# Editing a minibinder against a DUF4469 domain-containing protein

The target is a DUF4469 domain-containing protein from Gracilimonas.

Target sequence: MAQNTNKKELVIRGEPVISSDQIIADRDVNYDVNGKLAAGLLVKASQMDLTIQSTLGVLSIMGYKNSVLVLLSPQEDKVTIIKEGLEPLDILLSQAGIELESGKVWEIEVTEQLKKNTSDELSIVKELEYLKNELVANRRDNKNAEGILAAGLKIYSDWENLEISVSDPDKLLKVQEGENYYLVYVLPEVQELRISMPGKKPLTINLSQTTLESGRVYSLSVE

Starting binder: SEEEIDAEIHVDEDGILYMYIGEEDEDGEEIELYRDKIKVEDDDEAYALAQMFNRVVDRLERRQ

Here is the predicted structure of the unmutated complex.
């Protein structure tokens, strides 16, 4: 058995749409076994050798340079798109918003993208992130003069030259920059964080409903 | 077939620790699983992070 270990997967890009200019002609060869005129599914896929299957059986496949036109019974409910080396893409037509009709063609775009990490891999690397965050948050320099350990707020942002403040400046202990984030250390009682940069409206982050714990790091994104 | 975990950890002269974990697929393309950098305060912190990093890499390698 060939294991599918490729880190790429097939996906539908965008929303399926009814073609404005393609139809299925009323010809004897375009009818299903129940005497209904076929519906079409135009699979747009650049330079891909795809195999296409369906529950009721594909009536016909016509290949073009950047697409494949698949003729299906209008009663078809599932299409499977297969590329060698990748997991099959199962498309439950009604769930994808595709309602096949005799003589009409739906268009979908299929492309490859990098798989998101699987749940197992994601869990493993998240553990590293968690352990690193706790080690950093528990640094000796993250305590105030009374020995109270700060909580960390990891703020992911593409913004540059962020200014970060709290209403009582003594409760903001430190800001560190990382790869694509700012790591902000505040006393756990802080209820509001203000973020600003030149040319952008200031943001206020309300923390009153968040129970911050000393030595913990919480993550958030700012766009 | 074996997919290979590619891992790198090092500290530069400014005390910044770099961490990277990637996975090479069958076609030789690298997929990034984790990347970060952080200024470490001392050698003990760098060592602790390296131990955590190595345990995570070992778990990823054993999963395969």

Nothing here is measured: every structure and every effect on binding is a model's prediction.

## 1. E3→W and E41→Y

Both edits fall in binder loops. E3 forms a salt bridge with target K7, while E41 rests against target R139, near the like-charged D141.

Set against the reference (the best design so far, here the starting binder), this mutant is predicted to bind about equally well. W3 lies against target K7, K8 and L114, and Y41 only grazes Q176. The new contacts may simply offset the lost ones. Neither edit is kept.

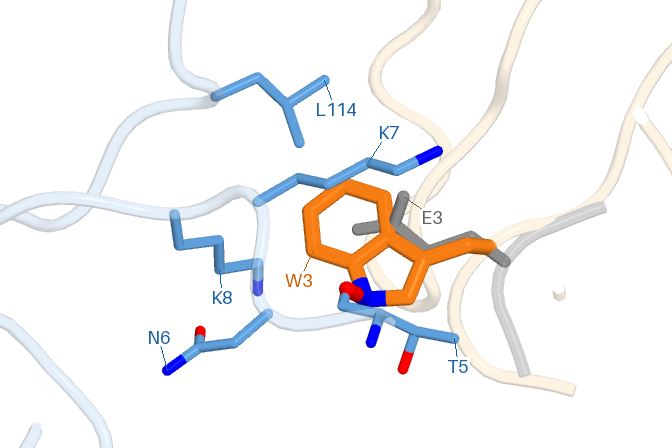
E3→W near target K7, K8 and L114, with the old side chain in gray, the new one in orange and target residues in blue. Each close-up shows one of several predicted models, with close polar atoms joined by dashes; the text follows the consensus of the predictions, so the two can differ.

## 2. E45→R

E45, in the binder's helix, touches target L135 and forms a salt bridge with R139.

In the model, this mutant looks like a step backward. No reliable pose emerges, but arginine plausibly turns an attraction to target R139 into repulsion. E45 stays.

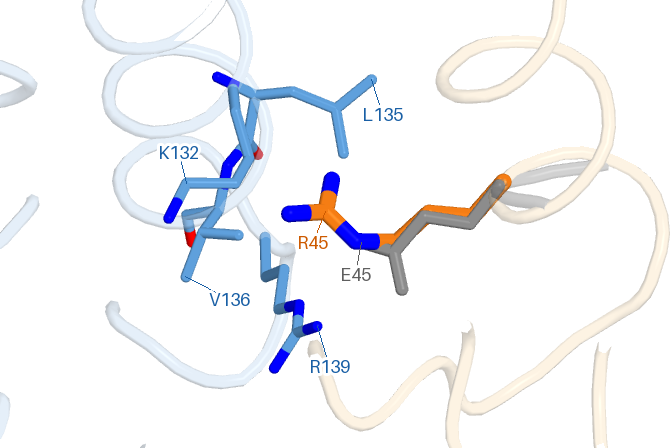
E45→R with target K132, L135, V136 and R139.

## 3. R59→E and L60→I

Near the end of the binder's helix, R59 leans on target I124 and pairs with E127. L60 touches target E121 and I124.

With the reference as the baseline, the pair lowers predicted affinity, and the complex cannot be placed with confidence. Glutamate would face the like charge of target E127, and β-branched isoleucine suits a helix less well than leucine. Either could contribute, and both are dropped.

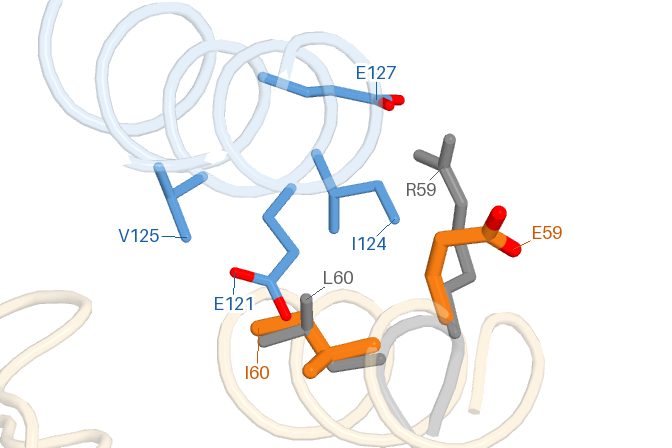
R59→E and L60→I with target E121, I124, V125 and E127.

## 4. K37→E and L49→Y

K37, on the binder's third strand, lies against target E179. L49, in the helix, touches target K132.

When these edits go into the binder, computed affinity falls. The pose is uncertain, so the causes are guesses: E37 may repel target E179, or tyrosine may be too bulky at 49. The reference stands.

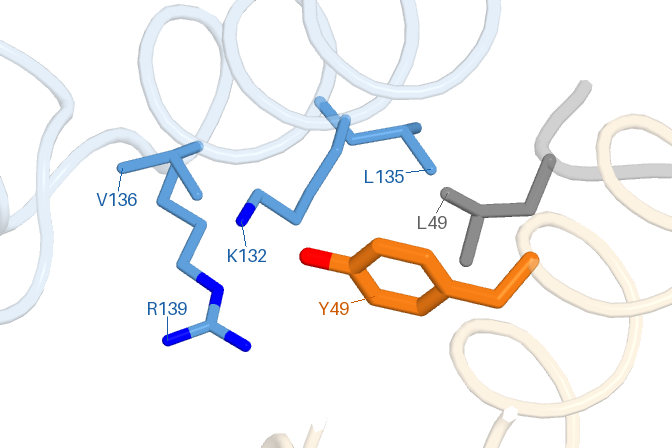
L49→Y with target K132, L135, V136 and R139.

## 5. M52→L

M52 sits midway along the binder's helix, against target L131 and L135.

Relative to the reference, this edit seems to favor complex formation strongly in the model. L52 nestles against target L128, L131 and K132. Binder L49 now reaches target V136, binder K39 makes a backbone hydrogen bond with target E177, and binder E45 hydrogen-bonds to target Q176. Binder E41 and E45 lose their packing and salt bridge, respectively, with target R139.

Leucine is shorter and less flexible than methionine, and probably seats the helix better on this hydrophobic patch. This mutant becomes the reference.

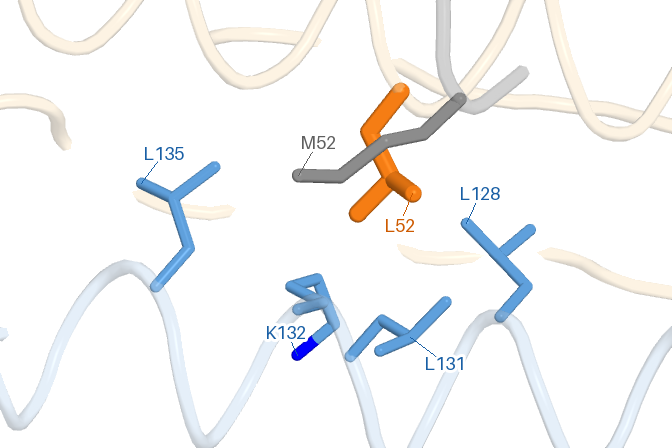
M52→L with target L128, L131, K132 and L135.

## 6. L49→P

In the new reference, helix residue L49 contacts target K132, L135 and V136.

Predicted binding by this mutant trails the reference by a wide margin, and no dependable pose is found. Proline lacks a backbone NH and likely distorts the helix, while also giving up leucine's hydrophobic reach. L49 stays.

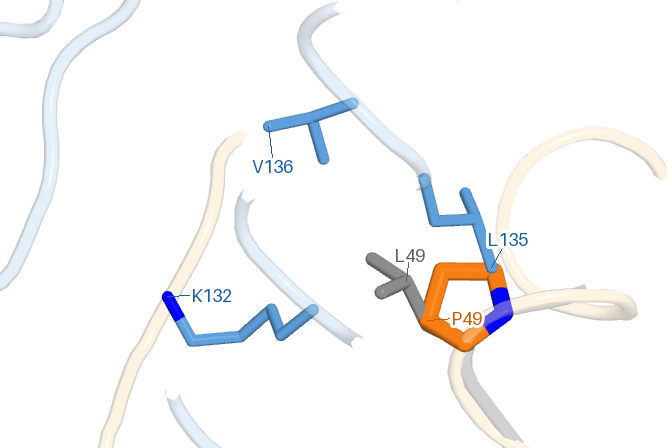
L49→P with target K132, L135 and V136.

## 7. E3→I and E41→T

These binder loop residues now make only glancing contacts: E3 with target K116, and E41 with target R139, K174 and Q176.

The mutant is predicted to be a stronger binder than the reference. I3 settles against target K116, and T41 hydrogen-bonds to target K174. Binder M19 gains contact with target K132, and binder E45 recovers its salt bridge with R139.

The compact side chains may fit where the glutamates, and the aromatics of mutant 1, offered no advantage, though neither edit can be credited alone. Both carry forward.

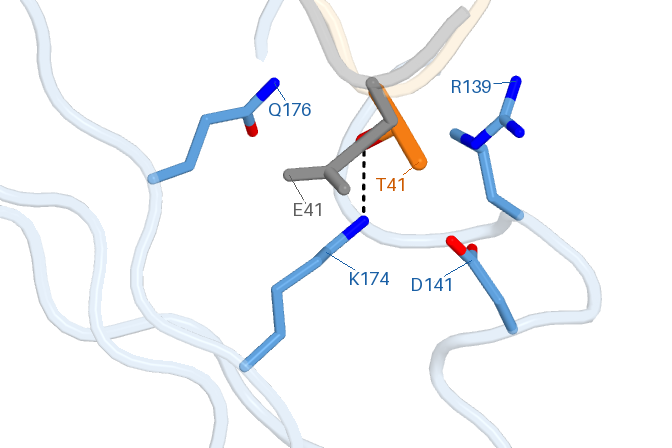
E41→T with target R139, D141, K174 and Q176.

## 8. R59→E

Helix residue R59 still lies against target I124 and forms a salt bridge with E127.

On prediction, this mutant looks like a big step backward, and it yields no trustworthy pose. The charge reversal is therefore damaging without L60→I, probably because it replaces the salt bridge with two facing carboxylates. R59 stays.

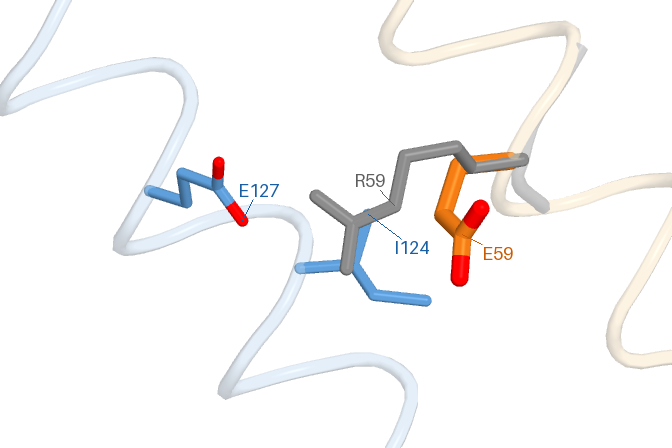
R59→E with target I124 and E127.

## 9. E23→L and E45→Q

E23, on the binder's second strand, sits near the like-charged target E121. Helix residue E45 rests on target R139, forms a salt bridge with it and hydrogen-bonds to Q176.

Measured against the reference's prediction, the pair raises expected affinity. L23 just brushes target T118 and E121, and binder L33 gains contact with E121. Q45 gives up the salt bridge but still touches target R139 and bonds to Q176.

Removing the repulsion at 23 may help, although the edits are not separated. Position 45 apparently does without a negative charge, even though it fared poorly with a positive one. Both edits join the reference.

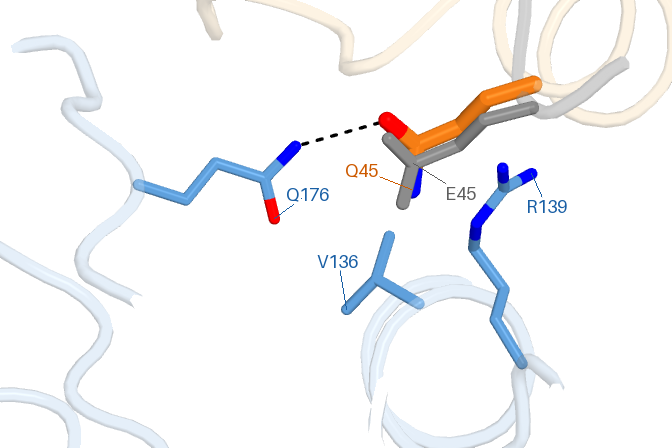
E45→Q with target V136, R139 and Q176.

## 10. R35→H

R35, on the binder's third strand, lies along target E179.

With this edit in the binder, predicted affinity holds. H35 hydrogen-bonds to target E179, and binder L33 picks up target T118. One way of meeting E179 seems about as good as the other. R35 is retained.

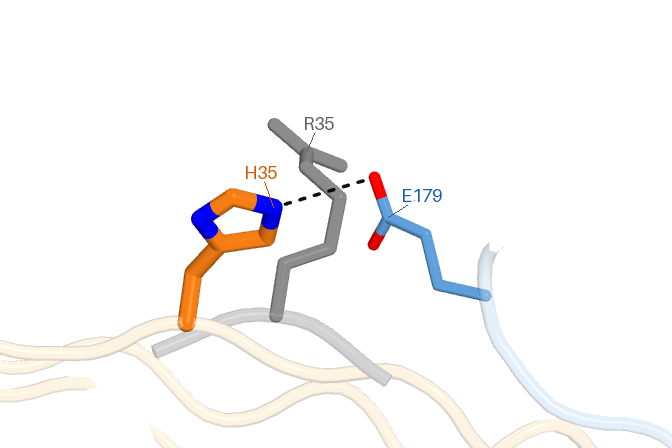
R35→H with target E179.

## 11. I31→L and R35→H

On the same binder strand, I31 touches target K116 and R35 touches target E179.

In the model, these edits seem to leave complex formation unaffected. L31 contacts target L114 instead, H35 again bonds to E179, and binder D25 meets target K8. Since R35→H alone is neutral, position 31 probably accepts either isomer. Neither edit is adopted.

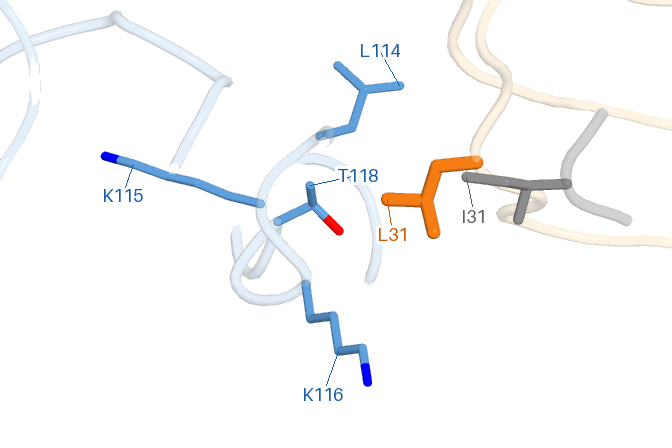
I31→L with target L114, K115, K116 and T118.

## 12. E26→A

E26 sits in a binder loop and has no lasting contact with the target.

Computed binding by this mutant resembles that of the reference. A26 also stays clear of the target, which likely explains the indifference. The reference is unchanged.

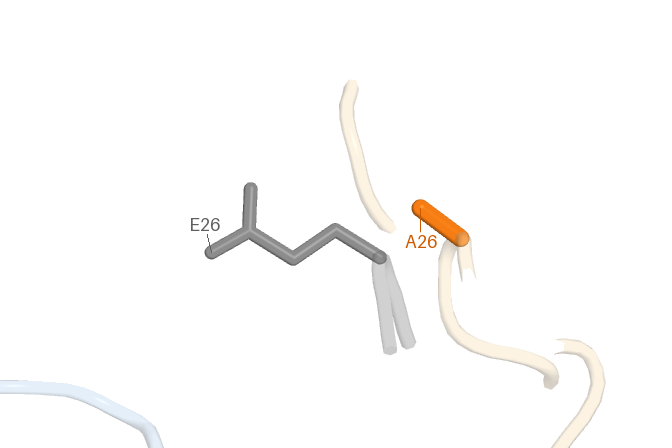
E26→A, with no target residue close enough to be drawn.

## 13. L33→H and R35→S

On the binder's third strand, L33 rests against target E121 and L122, and R35 against target E179.

This mutant is predicted to be a far weaker binder than the reference. Neither new side chain holds a target contact, and the pose shifts. Binder T41 loses its hydrogen bond to target K174, and binder L49 leaves target V136.

A polar ring at 33 and a short serine at 35 may leave the strand poorly anchored, but their shares are unknown. Both are discarded.

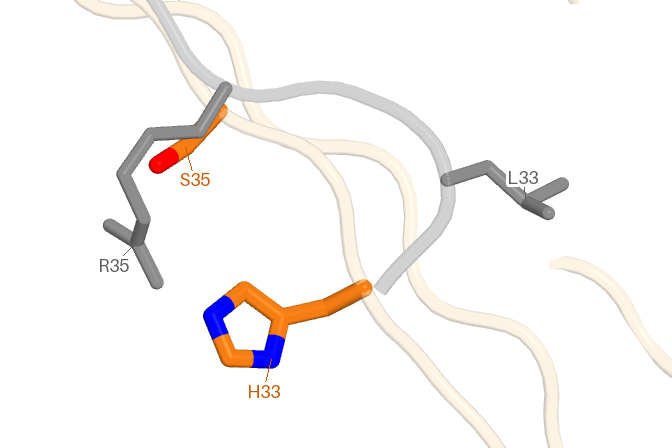
L33→H and R35→S, with no target residue close enough to be drawn.

## 14. I38→A

I38, farther along that binder strand, sits against target Q176.

The modelled mutant looks like a major step backward. A38 only skims target E177, G178 and Y181. Three binder hydrogen bonds vanish: those from K39 and Q45 to target Q176, and from T41 to target K174. A new salt bridge between binder D27 and target K8 does not compensate.

Isoleucine's bulk and preference for strands probably hold the neighboring polar groups in position. I38 stays.

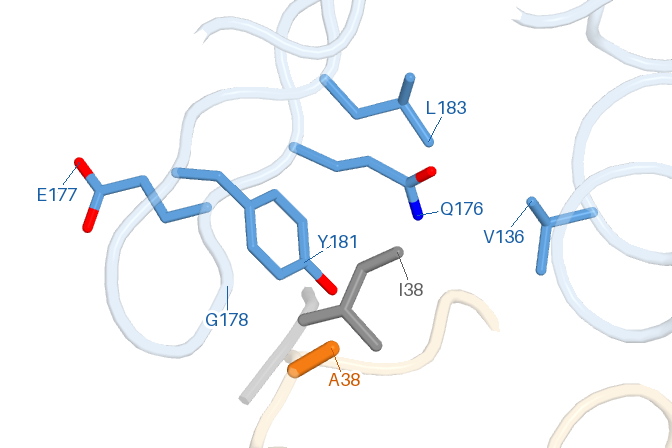
I38→A with target V136, Q176, E177, G178, Y181 and L183.

## 15. D42→W and A48→Y

Binder loop residue D42 forms a salt bridge with target R139, and helix residue A48 touches target L135.

Compared with the reference, the pair sharply lowers predicted affinity, leaving the pose unresolved. Tryptophan cannot make the salt bridge, and tyrosine may crowd target L135. Either could account for the loss, and neither is kept.

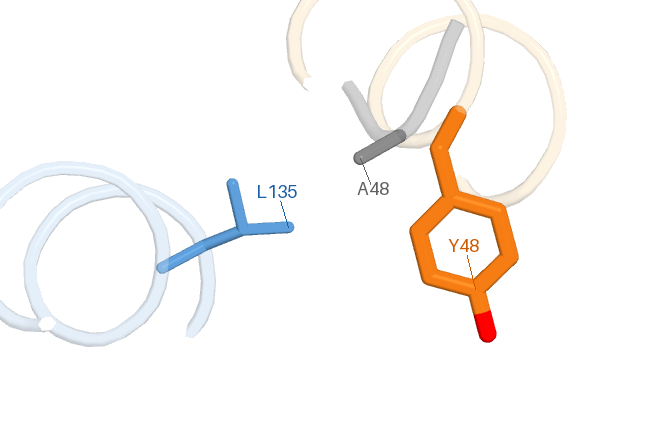
A48→Y with target L135.

## 16. L49→M

L49, in the binder's helix, spans target K132, L135 and V136.

With methionine in its place, predicted affinity falls. M49 retains only target K132. Binder L33 gains target V125, and binder D36 is no longer close to the like-charged target E179, but these changes do not make up the difference.

Tyrosine (with a second edit), proline and methionine all fare worse here, suggesting that leucine's branched shape suits the patch. L49 stays.

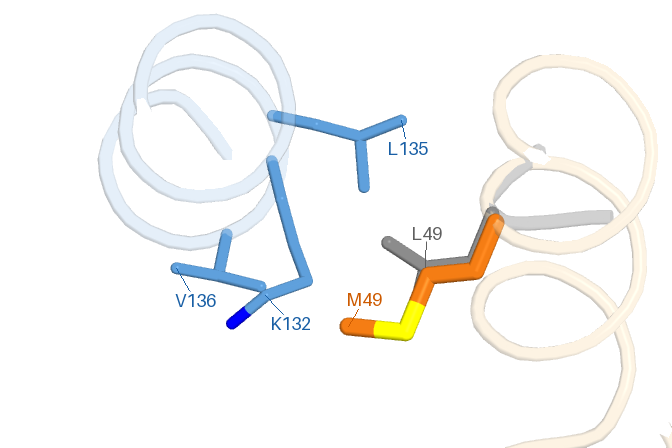
L49→M with target K132, L135 and V136.

## The resulting design

The best design is mutant 9, which carries E3→I, E23→L, E41→T, E45→Q and M52→L. It is predicted to bind far better than the starting binder, and its interface is modelled with confidence.

Final binder: SEIEIDAEIHVDEDGILYMYIGLEDEDGEEIELYRDKIKVTDDDQAYALAQLFNRVVDRLERRQ

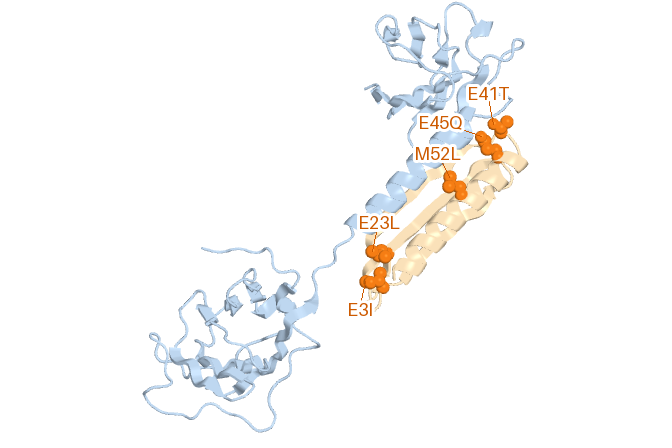
The final complex, with the target in pale blue, the binder in pale orange and side chains that differ from the start as orange spheres.

## What this target wants

The predictions favor a binder helix with aliphatic side chains facing target L128, L131, K132, L135 and V136. Leucine at binder 52 gives the clearest single gain, and leucine at 49 beats methionine. A48, V56 and L60 extend this face, and arginine is favored at 59, opposite target E127.

On the binder's third strand, the predictions favor isoleucine at 38, where it appears to support the hydrogen bonds from K39, T41 and Q45 to target K174 and Q176. L33 against target E121 and L122, and D42 paired with target R139, look worth keeping, though each is changed only alongside another edit. The same caveat applies to the gains with I3, L23, T41 and Q45. Binder Y34 and D36 contact target E129, K132 and Y181 but are untested, while positions 26, 31 and 35 tolerate alanine, leucine and histidine, respectively.

The predictions disfavor arginine at binder 45, glutamate at 59, proline at 49 and alanine at 38. Less certainly, they also argue against large aromatics at 48 and 49.